Refining an Antibody Fv Against a Colicin D C-Terminal Domain-Containing Protein

A binding site that mixes acid, grease and a little positive charge poses an awkward chemical problem. Carboxylates reward hydrogen bonds and opposite charge, while the aliphatic and aromatic side chains between them reward close packing. A binder has to satisfy both at once. The target here was a colicin D C-terminal domain-containing protein from Pasteurellaceae, and the binder was an antibody Fv, with a heavy chain (HC) and a light chain (LC). All structures and outcomes described here were computed from models and their interfaces; none was measured. Each round introduced its mutations into the running best, the most favorable design so far. Residues are numbered sequentially along each chain.

Target sequence: MQESIIEHLNDVETIEFGRYRLEGSRVFYNKITGMAVVIDKDGNFVTAFIPKDEPDMNRFQLSNYLKSGYLR
Starting Fv, the first running best: VH: QVQLQQSGAELVKPGASVKLSCTPSGFTSTSLTIQWVKQRPEQGLEWIGRIYPYSGTTKYDPKFQGKATITADTSSNTAYLQLSSLTSEDTAVYYCASRTYDSRERLIRAYWGQGTTVTVSS VL: DIEMTQSPSSLGVSVGEKVTMSCKSSQNLFHSILKLNFLAWYQQKPGQSPKLLIYWASNRASGVPDRFTGTGSGTDFTLTISSVKAEDLAVYYCQQTLTQPYTFGAGTKLELK

Modelled complex:
Amino acid sequence: MQESIIEHLNDVETIEFGRYRLEGSRVFYNKITGMAVVIDKDGNFVTAFIPKDEPDMNRFQLSNYLKSGYLR
Amino acid sequence: QVQLQQSGAELVKPGASVKLSCTPSGFTSTSLTIQWVKQRPEQGLEWIGRIYPYSGTTKYDPKFQGKATITADTSSNTAYLQLSSLTSEDTAVYYCASRTYDSRERLIRAYWGQGTTVTVSS
Amino acid sequence: DIEMTQSPSSLGVSVGEKVTMSCKSSQNLFHSILKLNFLAWYQQKPGQSPKLLIYWASNRASGVPDRFTGTGSGTDFTLTISSVKAEDLAVYYCQQTLTQPYTFGAGTKLELK
């Protein structure tokens, strides 16, 4: 897991985009894998997940993130 | 400093298989995404596919589905490209490559292996 | 797959001349959310591996001389060499990096007269 997070953060497809609720945090989104990784203001790992749309559940986490920039 | 070391030239017969290797060297190399690129003599570059060694996922250009198999061994820090059922169309130089983004320095770095020549002779 | 079309296929120039070459994609390479054009340019000298020149359409890679300039957006992109040197003898490839498979153009061969 730790190595796969480093792999994500080193990948050229991973671009800083958006915001997370934790003040000072940074969000690193990969358009190929769909993974979002959150790093706090001190550079520590916070969380990682693939935001998804679930139309059957009327939930549009990915669409909302991409539209508003706000991940959670 | 990262360098991608590729295995040596291969002279093989039609119908055989070959397995090429790509080993990053340097103290930061274990977390690289590895891509493979084909270049036929006097022709352009073709993207074959890539592997994320630690997450374990691969992606291939459909043209290479069934021809190419990309694997990695994280314990040896080595990526592999296996080519099956070789024909004269597989005669080419095969490159491994990686592109990384360093968000602190805001730089993309690109690394290419020296290439491995595969010659399929009838 | 996104098709990449480069023109001209070859180009003869003299040292000191300005050179432009074209790369066109079958699909828009601008990502409206990330605000980047996902296009790269590579230089490949005879007998050598490709070398990254330009990423995100206009960003020069580390160590690339400023005589190399990438411009364009969407589907139309240009690589310009402001004053060609003898060492610029190479084939130049564009590659879209928006979606996999990352497709290359066929290349533009730069030859000195």
């Amino acid at each position: 897991m730790q190595e796969s997070i480093i792999e994500h953060l080193n990948d050229v497809e991973t671009i800083e985009f958006g915001r997370y609720r934790l003040e000072g945090s940074r969000v690193f989104y990969n358009k190929i894998t769909g993974m979002a990784v959150v790093i706090d203001k001190d550079g520590n790992f916070v969380t990682a997940f693939i935001p998804k749309d679930e139309p059957d559940m009327n939930r549009f986490q990915l669409s909302n993130y991409l539209k508003s920039g706000y991940l959670r | 400093q990262v360098q991608l070391q590729q295995s040596g030239a291969e002279l093989v017969k039609p119908g055989a298989s070959v397995k090429l290797s790509c080993t990053p060297s340097g103290f930061t190399s274990t977390s690289l995404t590895i891509q493979w690129v084909k270049q036929r003599p006097e022709q352009g570059l073709e993207w074959i596919g890539r592997i994320y060694p630690y997450s374990g996922t691969t992606k291939y250009d459909p043209k290479f589905q069934g021809k190419a198999t990309i694997t990695a061994d994280t314990s040896s820090n080595t990526a592999y490209l296996q080519l099956s059922s070789l024909t004269s169309e597989d005669t080419a130089v095969y490159y491994c490559a990686s592109r990384t983004y360093d968000s602190r320095e805001r730089l993309i770095r690109a690394y290419w292996g020296q290439g491995t020549t595969v010659t399929v002779s009838s | 797959d996104i098709e990449m079309t480069q023109s001209p296929s070859s180009l003869g120039v003299s040292v000191g001349e300005k050179v432009t070459m074209s790369c066109k994609s079958s699909q828009n390479l601008f990502h409206s959310i990330l605000k980047l054009n996902f296009l790269a340019w590579y230089q490949q000298k005879p007998g050598q591996s490709p070398k990254l020149l330009i990423y995100w359409a206009s960003n020069r890679a580390s160590g690339v001389p400023d005589r190399f300039t990438g411009t364009g957006s969407g589907t139309d992109f240009t690589l310009t060499i402001s004053s060609v040197k003898a060492e610029d003898l190479a084939v130049y490839y564009c590659q879209q990096t928006l979606t996999q498979p990352y497709t290359f153009g066929a290349g533009t061969k730069l030859e000195l007269k």

The first round placed proline in place of HC Arg99, alanine in place of LC Leu98 and serine in place of LC Thr99. Arg99 had paired backbone to backbone with the target's Val12, packed on it, and formed a salt bridge with Glu13. The backbone of Leu98 had hydrogen-bonded to Lys31, while Thr99 had no steady contact. After these mutations, the binder was predicted to show a loss in affinity relative to the running best, which stayed in place. Pro99 kept only the packing on Val12, and Ala98 scarcely met Lys31. Losing the positive charge opposite Glu13 probably contributed.

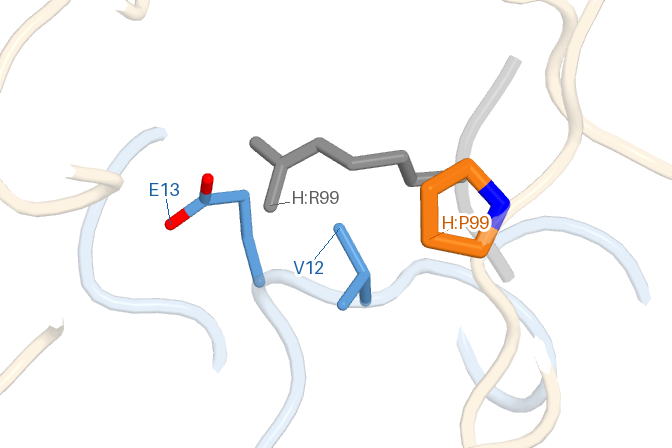
Proline in place of HC Arg99, near the target's Val12 and Glu13, with the old side chain gray, the new one orange and the target blue. Only one of the repeated predictions is pictured each time, with dashes for its possible hydrogen bonds; the text follows the consensus of the predictions, so the two can differ.

The second round combined aspartate in place of HC Arg50, threonine in place of HC Tyr54 and isoleucine in place of HC Arg99. Arg50 had only grazed the target's Ile32. Tyr54 had packed on Glu3, Ser4 and Glu7, with a backbone hydrogen bond to Glu7. Judged against the running best, the trio was predicted to confer greatly diminished binding, and it was set aside. The model gave no dependable placement for the new residues. Removing two positive charges and adding a negative one probably suited this acidic surface poorly.

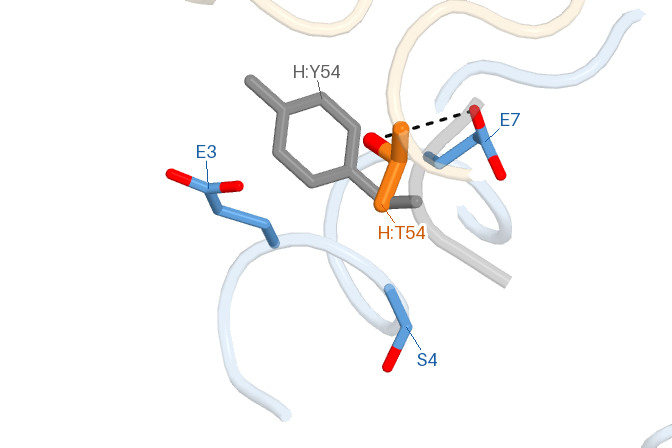
Threonine in place of HC Tyr54, near the target's Glu3, Ser4 and Glu7.

The third round put aspartate in place of HC Ser103, which had no steady contact, and isoleucine in place of LC Leu98, whose backbone had hydrogen-bonded to Lys31. With the running best as the point of comparison, the predicted binding outcome was a large loss, so neither mutation was kept. The complex was not modelled with confidence, and the earlier contacts do not explain why.

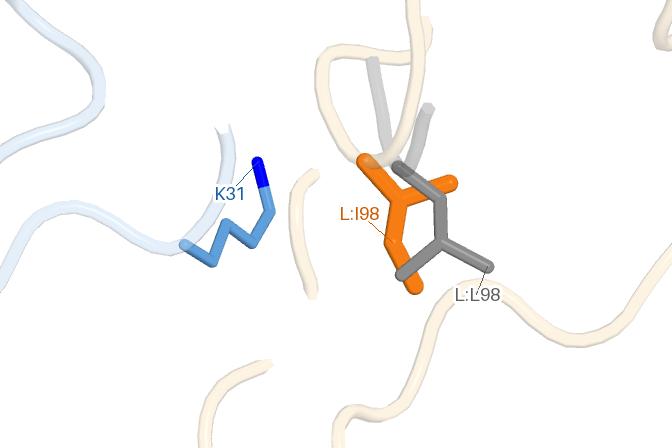
Isoleucine in place of LC Leu98, near the target's Lys31.

In the fourth round, isoleucine stood in place of HC Tyr54, tyrosine in place of HC Arg99 and aspartate in place of HC Ser103. The first two positions had supplied the contacts to Glu3, Ser4 and Glu7 and to Val12 and Glu13. Following these mutations, the binder was predicted to bind the target far less tightly, and the running best stood. No trustworthy new contacts emerged. Ile54 is greasy but not aromatic, and Tyr99 lacks arginine's charge; either could have mattered.

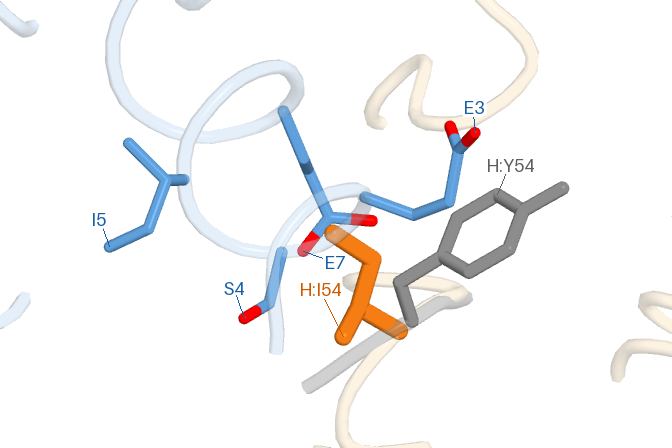
Isoleucine in place of HC Tyr54, laid onto the earlier design's pose, near the target's Glu3, Ser4, Ile5 and Glu7.

The fifth round brought alanine in place of HC Tyr52, isoleucine in place of HC Pro53 and glutamate in place of LC Gln100. Tyr52 had packed on Glu7, Asp11 and Thr33 and hydrogen-bonded to Asp11. Pro53 had lightly touched Glu7, and Gln100 had packed on Ile32. For this set the predicted binding verdict was unfavorable, and the running best was unchanged. The new arrangement was uncertain, but alanine is too small to replace tyrosine's packing and has no hydroxyl, a likely part of the loss.

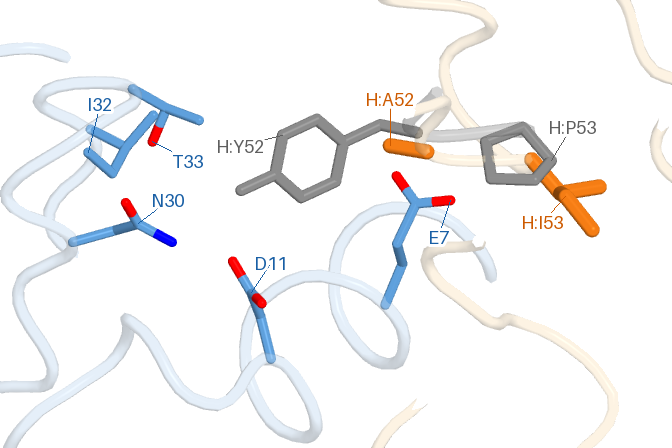
Alanine in place of HC Tyr52 and isoleucine in place of HC Pro53, laid onto the earlier design's pose, near the target's Glu7, Asp11, Asn30, Ile32 and Thr33.

The sixth round set phenylalanine in place of LC Ile33, which had packed on Phe17 and Leu66, and isoleucine in place of LC Gln100, which had packed on Ile32. Grafting the pair onto the running best was predicted to loosen its grip on the target, so the pair was dropped. Phe33 kept Phe17 but lost Leu66, and Ile100 made no steady contact. HC Arg50 gained a salt bridge with Asp11, while the backbone hydrogen bond from HC Ser55 to Glu7 disappeared. The larger ring may have fitted less well beside Leu66.

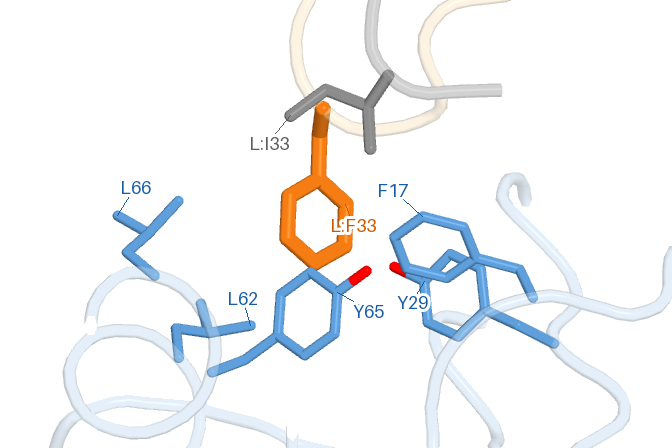
Phenylalanine in place of LC Ile33, near the target's Phe17, Tyr29, Leu62, Tyr65 and Leu66.

The seventh round introduced aspartate in place of HC Ser31, alanine in place of HC Ser103 and isoleucine in place of LC Leu34. Ser31 had hydrogen-bonded to Glu3 and packed on Ile6 and Glu7; Leu34 had packed on Phe17 and Lys31. After these mutations, the binder was predicted to show a large loss in affinity relative to the running best, which remained. Its contacts could not be resolved reliably. Asp31 would put a negative charge near Glu3 and Glu7, a plausible source of repulsion.

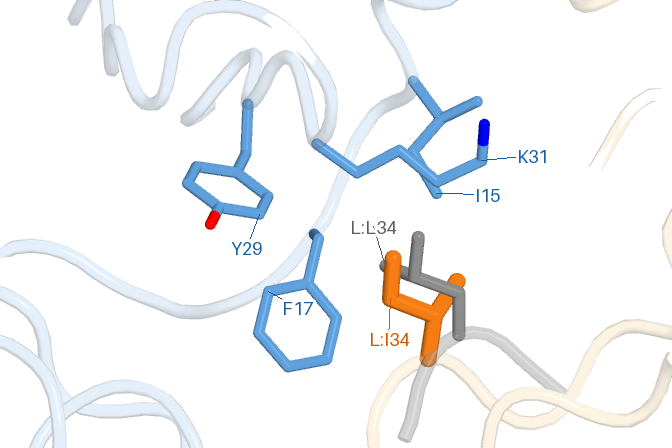
Isoleucine in place of LC Leu34, near the target's Ile15, Phe17, Tyr29 and Lys31.

The eighth round paired threonine in place of LC Leu34, the residue on Phe17 and Lys31, with arginine in place of LC Gln100, the residue on Ile32. Judged against the running best, the pair was predicted to confer much weaker binding, and it was not adopted. No settled pose was available. Threonine is smaller and more polar than leucine, so it probably packed less well against Phe17.

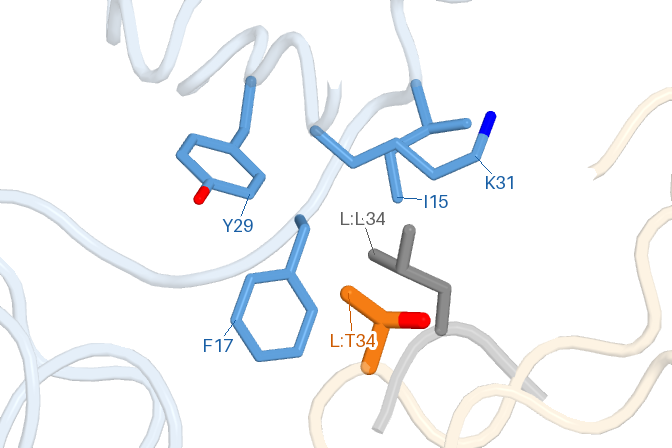
Threonine in place of LC Leu34, near the target's Ile15, Phe17, Tyr29 and Lys31.

The ninth round joined isoleucine in place of HC Thr100, leucine in place of HC Ile108 and glutamate in place of LC Thr97. Thr100 had brushed Asn10 and Val12, Ile108 had packed on Val12, and the backbone of Thr97 had hydrogen-bonded to Lys31. Against the running best, the predicted binding outcome was a large loss, and the earlier design was retained. With three changes and an unreliable model, the cause stayed open.

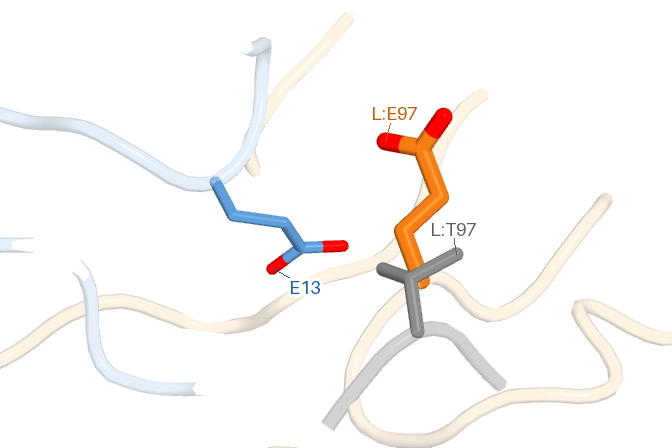
Glutamate in place of LC Thr97, near the target's Glu13.

The tenth round placed asparagine in place of HC Ser31, the residue touching Glu3, Ile6 and Glu7, and leucine in place of HC Pro53, which had lightly met Glu7. Following these mutations, the binder was predicted to bind the target less tightly, and the running best held. The model could not say which of the two was responsible.

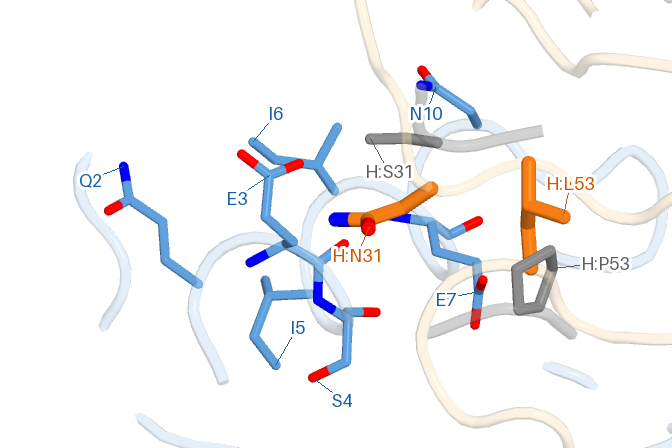
Asparagine in place of HC Ser31 and leucine in place of HC Pro53, laid onto the earlier design's pose, near the target's Gln2, Glu3, Ser4, Ile5, Ile6, Glu7 and Asn10.

The eleventh round used leucine in place of HC Tyr101, methionine in place of LC Ile33 and isoleucine in place of LC Leu98. Tyr101 had paired backbone to backbone with Asn10, Ile33 had packed on Phe17 and Leu66, and the backbone of Leu98 had reached Lys31. The predicted binding verdict on this trio was unfavorable, and it went no further. Its new contacts were too uncertain to assign a cause.

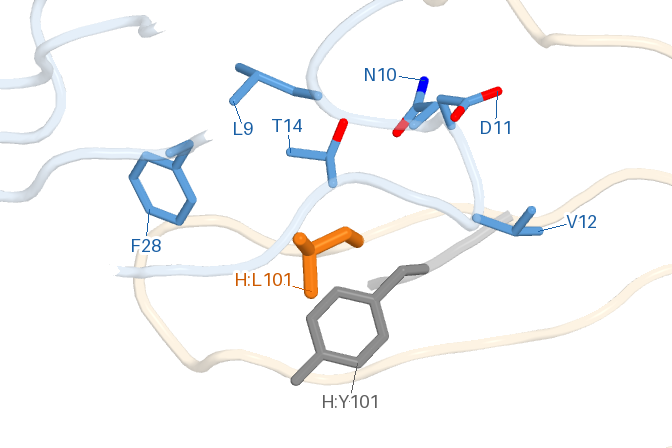
Leucine in place of HC Tyr101, near the target's Leu9, Asn10, Asp11, Val12, Thr14 and Phe28.

The twelfth round put glutamine in place of HC Thr33, which had just brushed Glu7 and Asp11, together with aspartate in place of HC Ser103 and isoleucine in place of LC Leu98. Grafting all three onto the running best was predicted to improve its grip on the target, and the result became the new running best. Gln33 hydrogen-bonded to Asp11, Ile98 kept the backbone hydrogen bond to Lys31, and Asp103 had no steady contact. HC Ser29, and the backbone of HC Ser31, now hydrogen-bonded to Asn10. The same Asp103 and Ile98 pair had fared badly without Gln33 in round three, so the gain probably rested on glutamine's longer polar side chain.

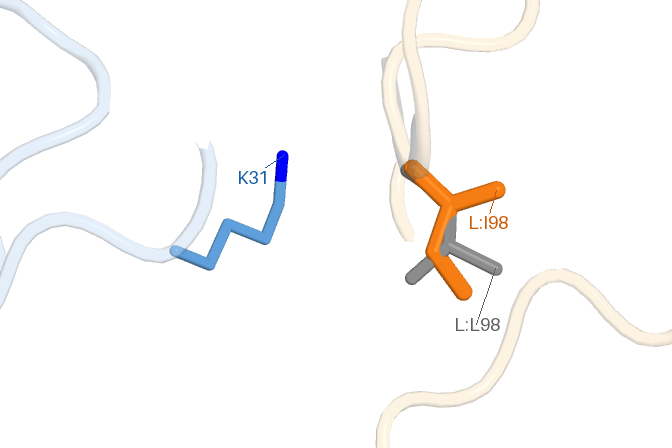
Isoleucine in place of LC Leu98, near the target's Lys31.

The thirteenth round combined asparagine in place of HC Ser31, arginine in place of HC Tyr52 and glutamate in place of LC Gln100. Ser31 had contacted Glu3, Ile6, Glu7 and Asn10; Tyr52 had contacted Glu7, Asp11 and Thr33; Gln100 had packed on Ile32. After these mutations, the binder was predicted to show a large loss in affinity relative to the running best, which was kept. No dependable contacts were seen. Arginine's charge should suit Glu7 and Asp11, so charge at position 52 does not explain the result.

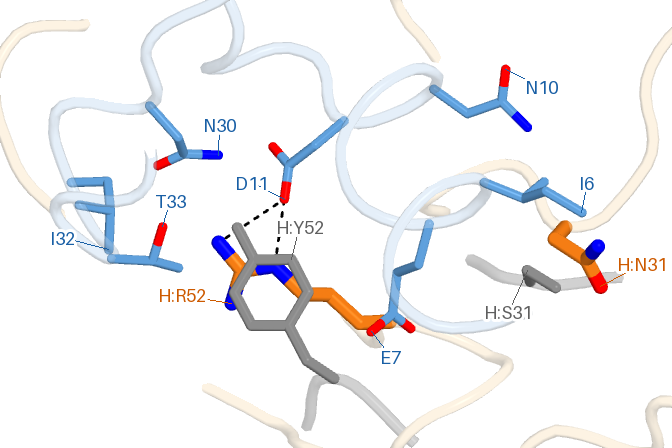
Arginine in place of HC Tyr52 and asparagine in place of HC Ser31, near the target's Ile6, Glu7, Asn10, Asp11, Asn30, Ile32 and Thr33.

The fourteenth round set asparagine in place of HC Tyr54, which had covered Glu3, Ser4 and Glu7, and serine in place of HC Ile108, which had packed on Val12. Judged against the running best, the pair was predicted to confer severely diminished binding, and it was discarded. The new side chains were not placed confidently, but both are smaller and more polar than those they replaced, so lost packing is a likely cause.

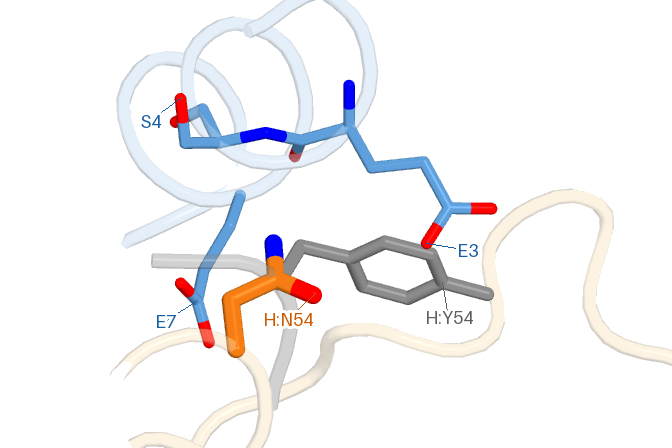
Asparagine in place of HC Tyr54, near the target's Glu3, Ser4 and Glu7.

The fifteenth round coupled asparagine in place of HC Ser31, the residue contacting Glu3, Ile6, Glu7 and Asn10, with valine in place of HC Ile108, the residue on Val12. With the running best as the point of comparison, the predicted binding outcome was a gain, and this design took over as the running best. Asn31 kept the earlier contacts and added a side-chain hydrogen bond to the backbone of Glu3. Val108 still packed on Val12. HC Asp103 now lay near Glu16, a pairing of like charges. The extra hydrogen bond probably helped, though the two mutations were not separated.

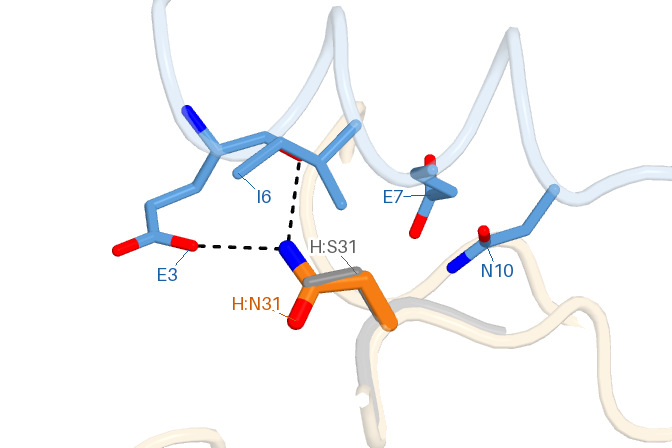
Asparagine in place of HC Ser31, near the target's Glu3, Ile6, Glu7 and Asn10.

The sixteenth round brought phenylalanine in place of HC Tyr52, histidine in place of LC Leu36 and leucine in place of LC Thr97. Tyr52 had packed on Glu7, Asp11 and Thr33 and hydrogen-bonded to Asp11. Leu36 had grazed Ile15, and the backbone of Thr97 had hydrogen-bonded to Lys31. Following these mutations, the binder was predicted to bind the target far less tightly, and the running best was retained. The binder sat in a different pose: Phe52 packed on Ser4, His36 had no steady contact, and Leu97 only skimmed Ile6. Phenylalanine lacks the hydroxyl of tyrosine, which may have cost the bond to Asp11.

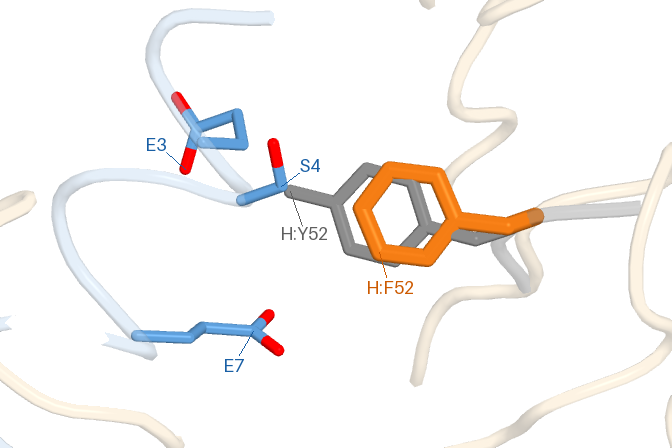
Phenylalanine in place of HC Tyr52, with the old binder laid onto the new pose, near the target's Glu3, Ser4 and Glu7.

The overall best was therefore the design from round fifteen, predicted to bind far better than the starting Fv. It carried Asn31, Gln33, Asp103 and Val108 in the HC and Ile98 in the LC.

Final sequence: VH: QVQLQQSGAELVKPGASVKLSCTPSGFTSTNLQIQWVKQRPEQGLEWIGRIYPYSGTTKYDPKFQGKATITADTSSNTAYLQLSSLTSEDTAVYYCASRTYDDRERLVRAYWGQGTTVTVSS VL: DIEMTQSPSSLGVSVGEKVTMSCKSSQNLFHSILKLNFLAWYQQKPGQSPKLLIYWASNRASGVPDRFTGTGSGTDFTLTISSVKAEDLAVYYCQQTITQPYTFGAGTKLELK

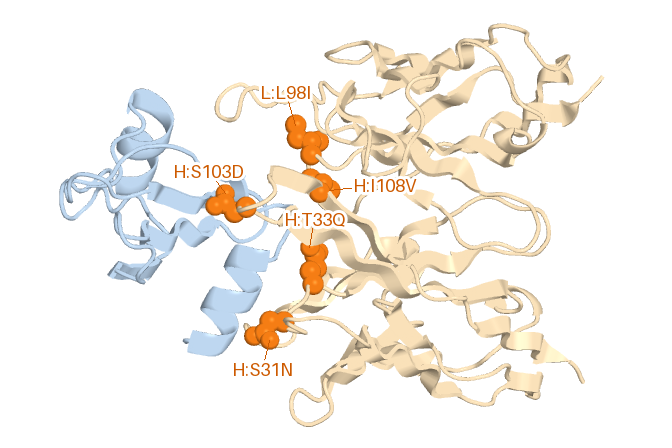
The whole final complex, with the target pale blue, the binder pale orange and the side chains that differ from the start shown as orange spheres.

Taken together, the predictions favor a heavy chain that meets the acidic helix and loop with neutral, polar side chains and well-placed aromatics. At HC position 31 they favor asparagine, which reached Glu3, although it also appeared in two losing combinations; aspartate there lost heavily in company. At position 33, glutamine reaching Asp11 has the clearest support, because round three serves as its comparison.

Tyrosine looks worth keeping at HC 52 and 54. Alanine, arginine and phenylalanine at 52, and threonine, isoleucine and asparagine at 54, all lost, though always alongside other mutations. Arginine at HC 99 pairs with Glu13, and proline, isoleucine and tyrosine there all came with losses. A compact aliphatic residue seems to suit HC 108 against Val12: valine featured in a gain, while leucine and serine featured in losses. Aspartate at HC 103 depends on context. It lost twice before succeeding beside Gln33, and in the final model it bridges to Arg26 while lying close to Glu16.

On the light chain, the predictions favor keeping the aliphatic Ile33 and Leu34 over Phe17 and its neighbors, and leaving Gln100 on Ile32, since every replacement at these three positions arrived with a loss. None was tested alone, so these remain cautions. The things to avoid are added negative charge beside Glu3 and Glu7, loss of the positive charge facing Glu13, and small or polar substitutes where the binder relies on packing.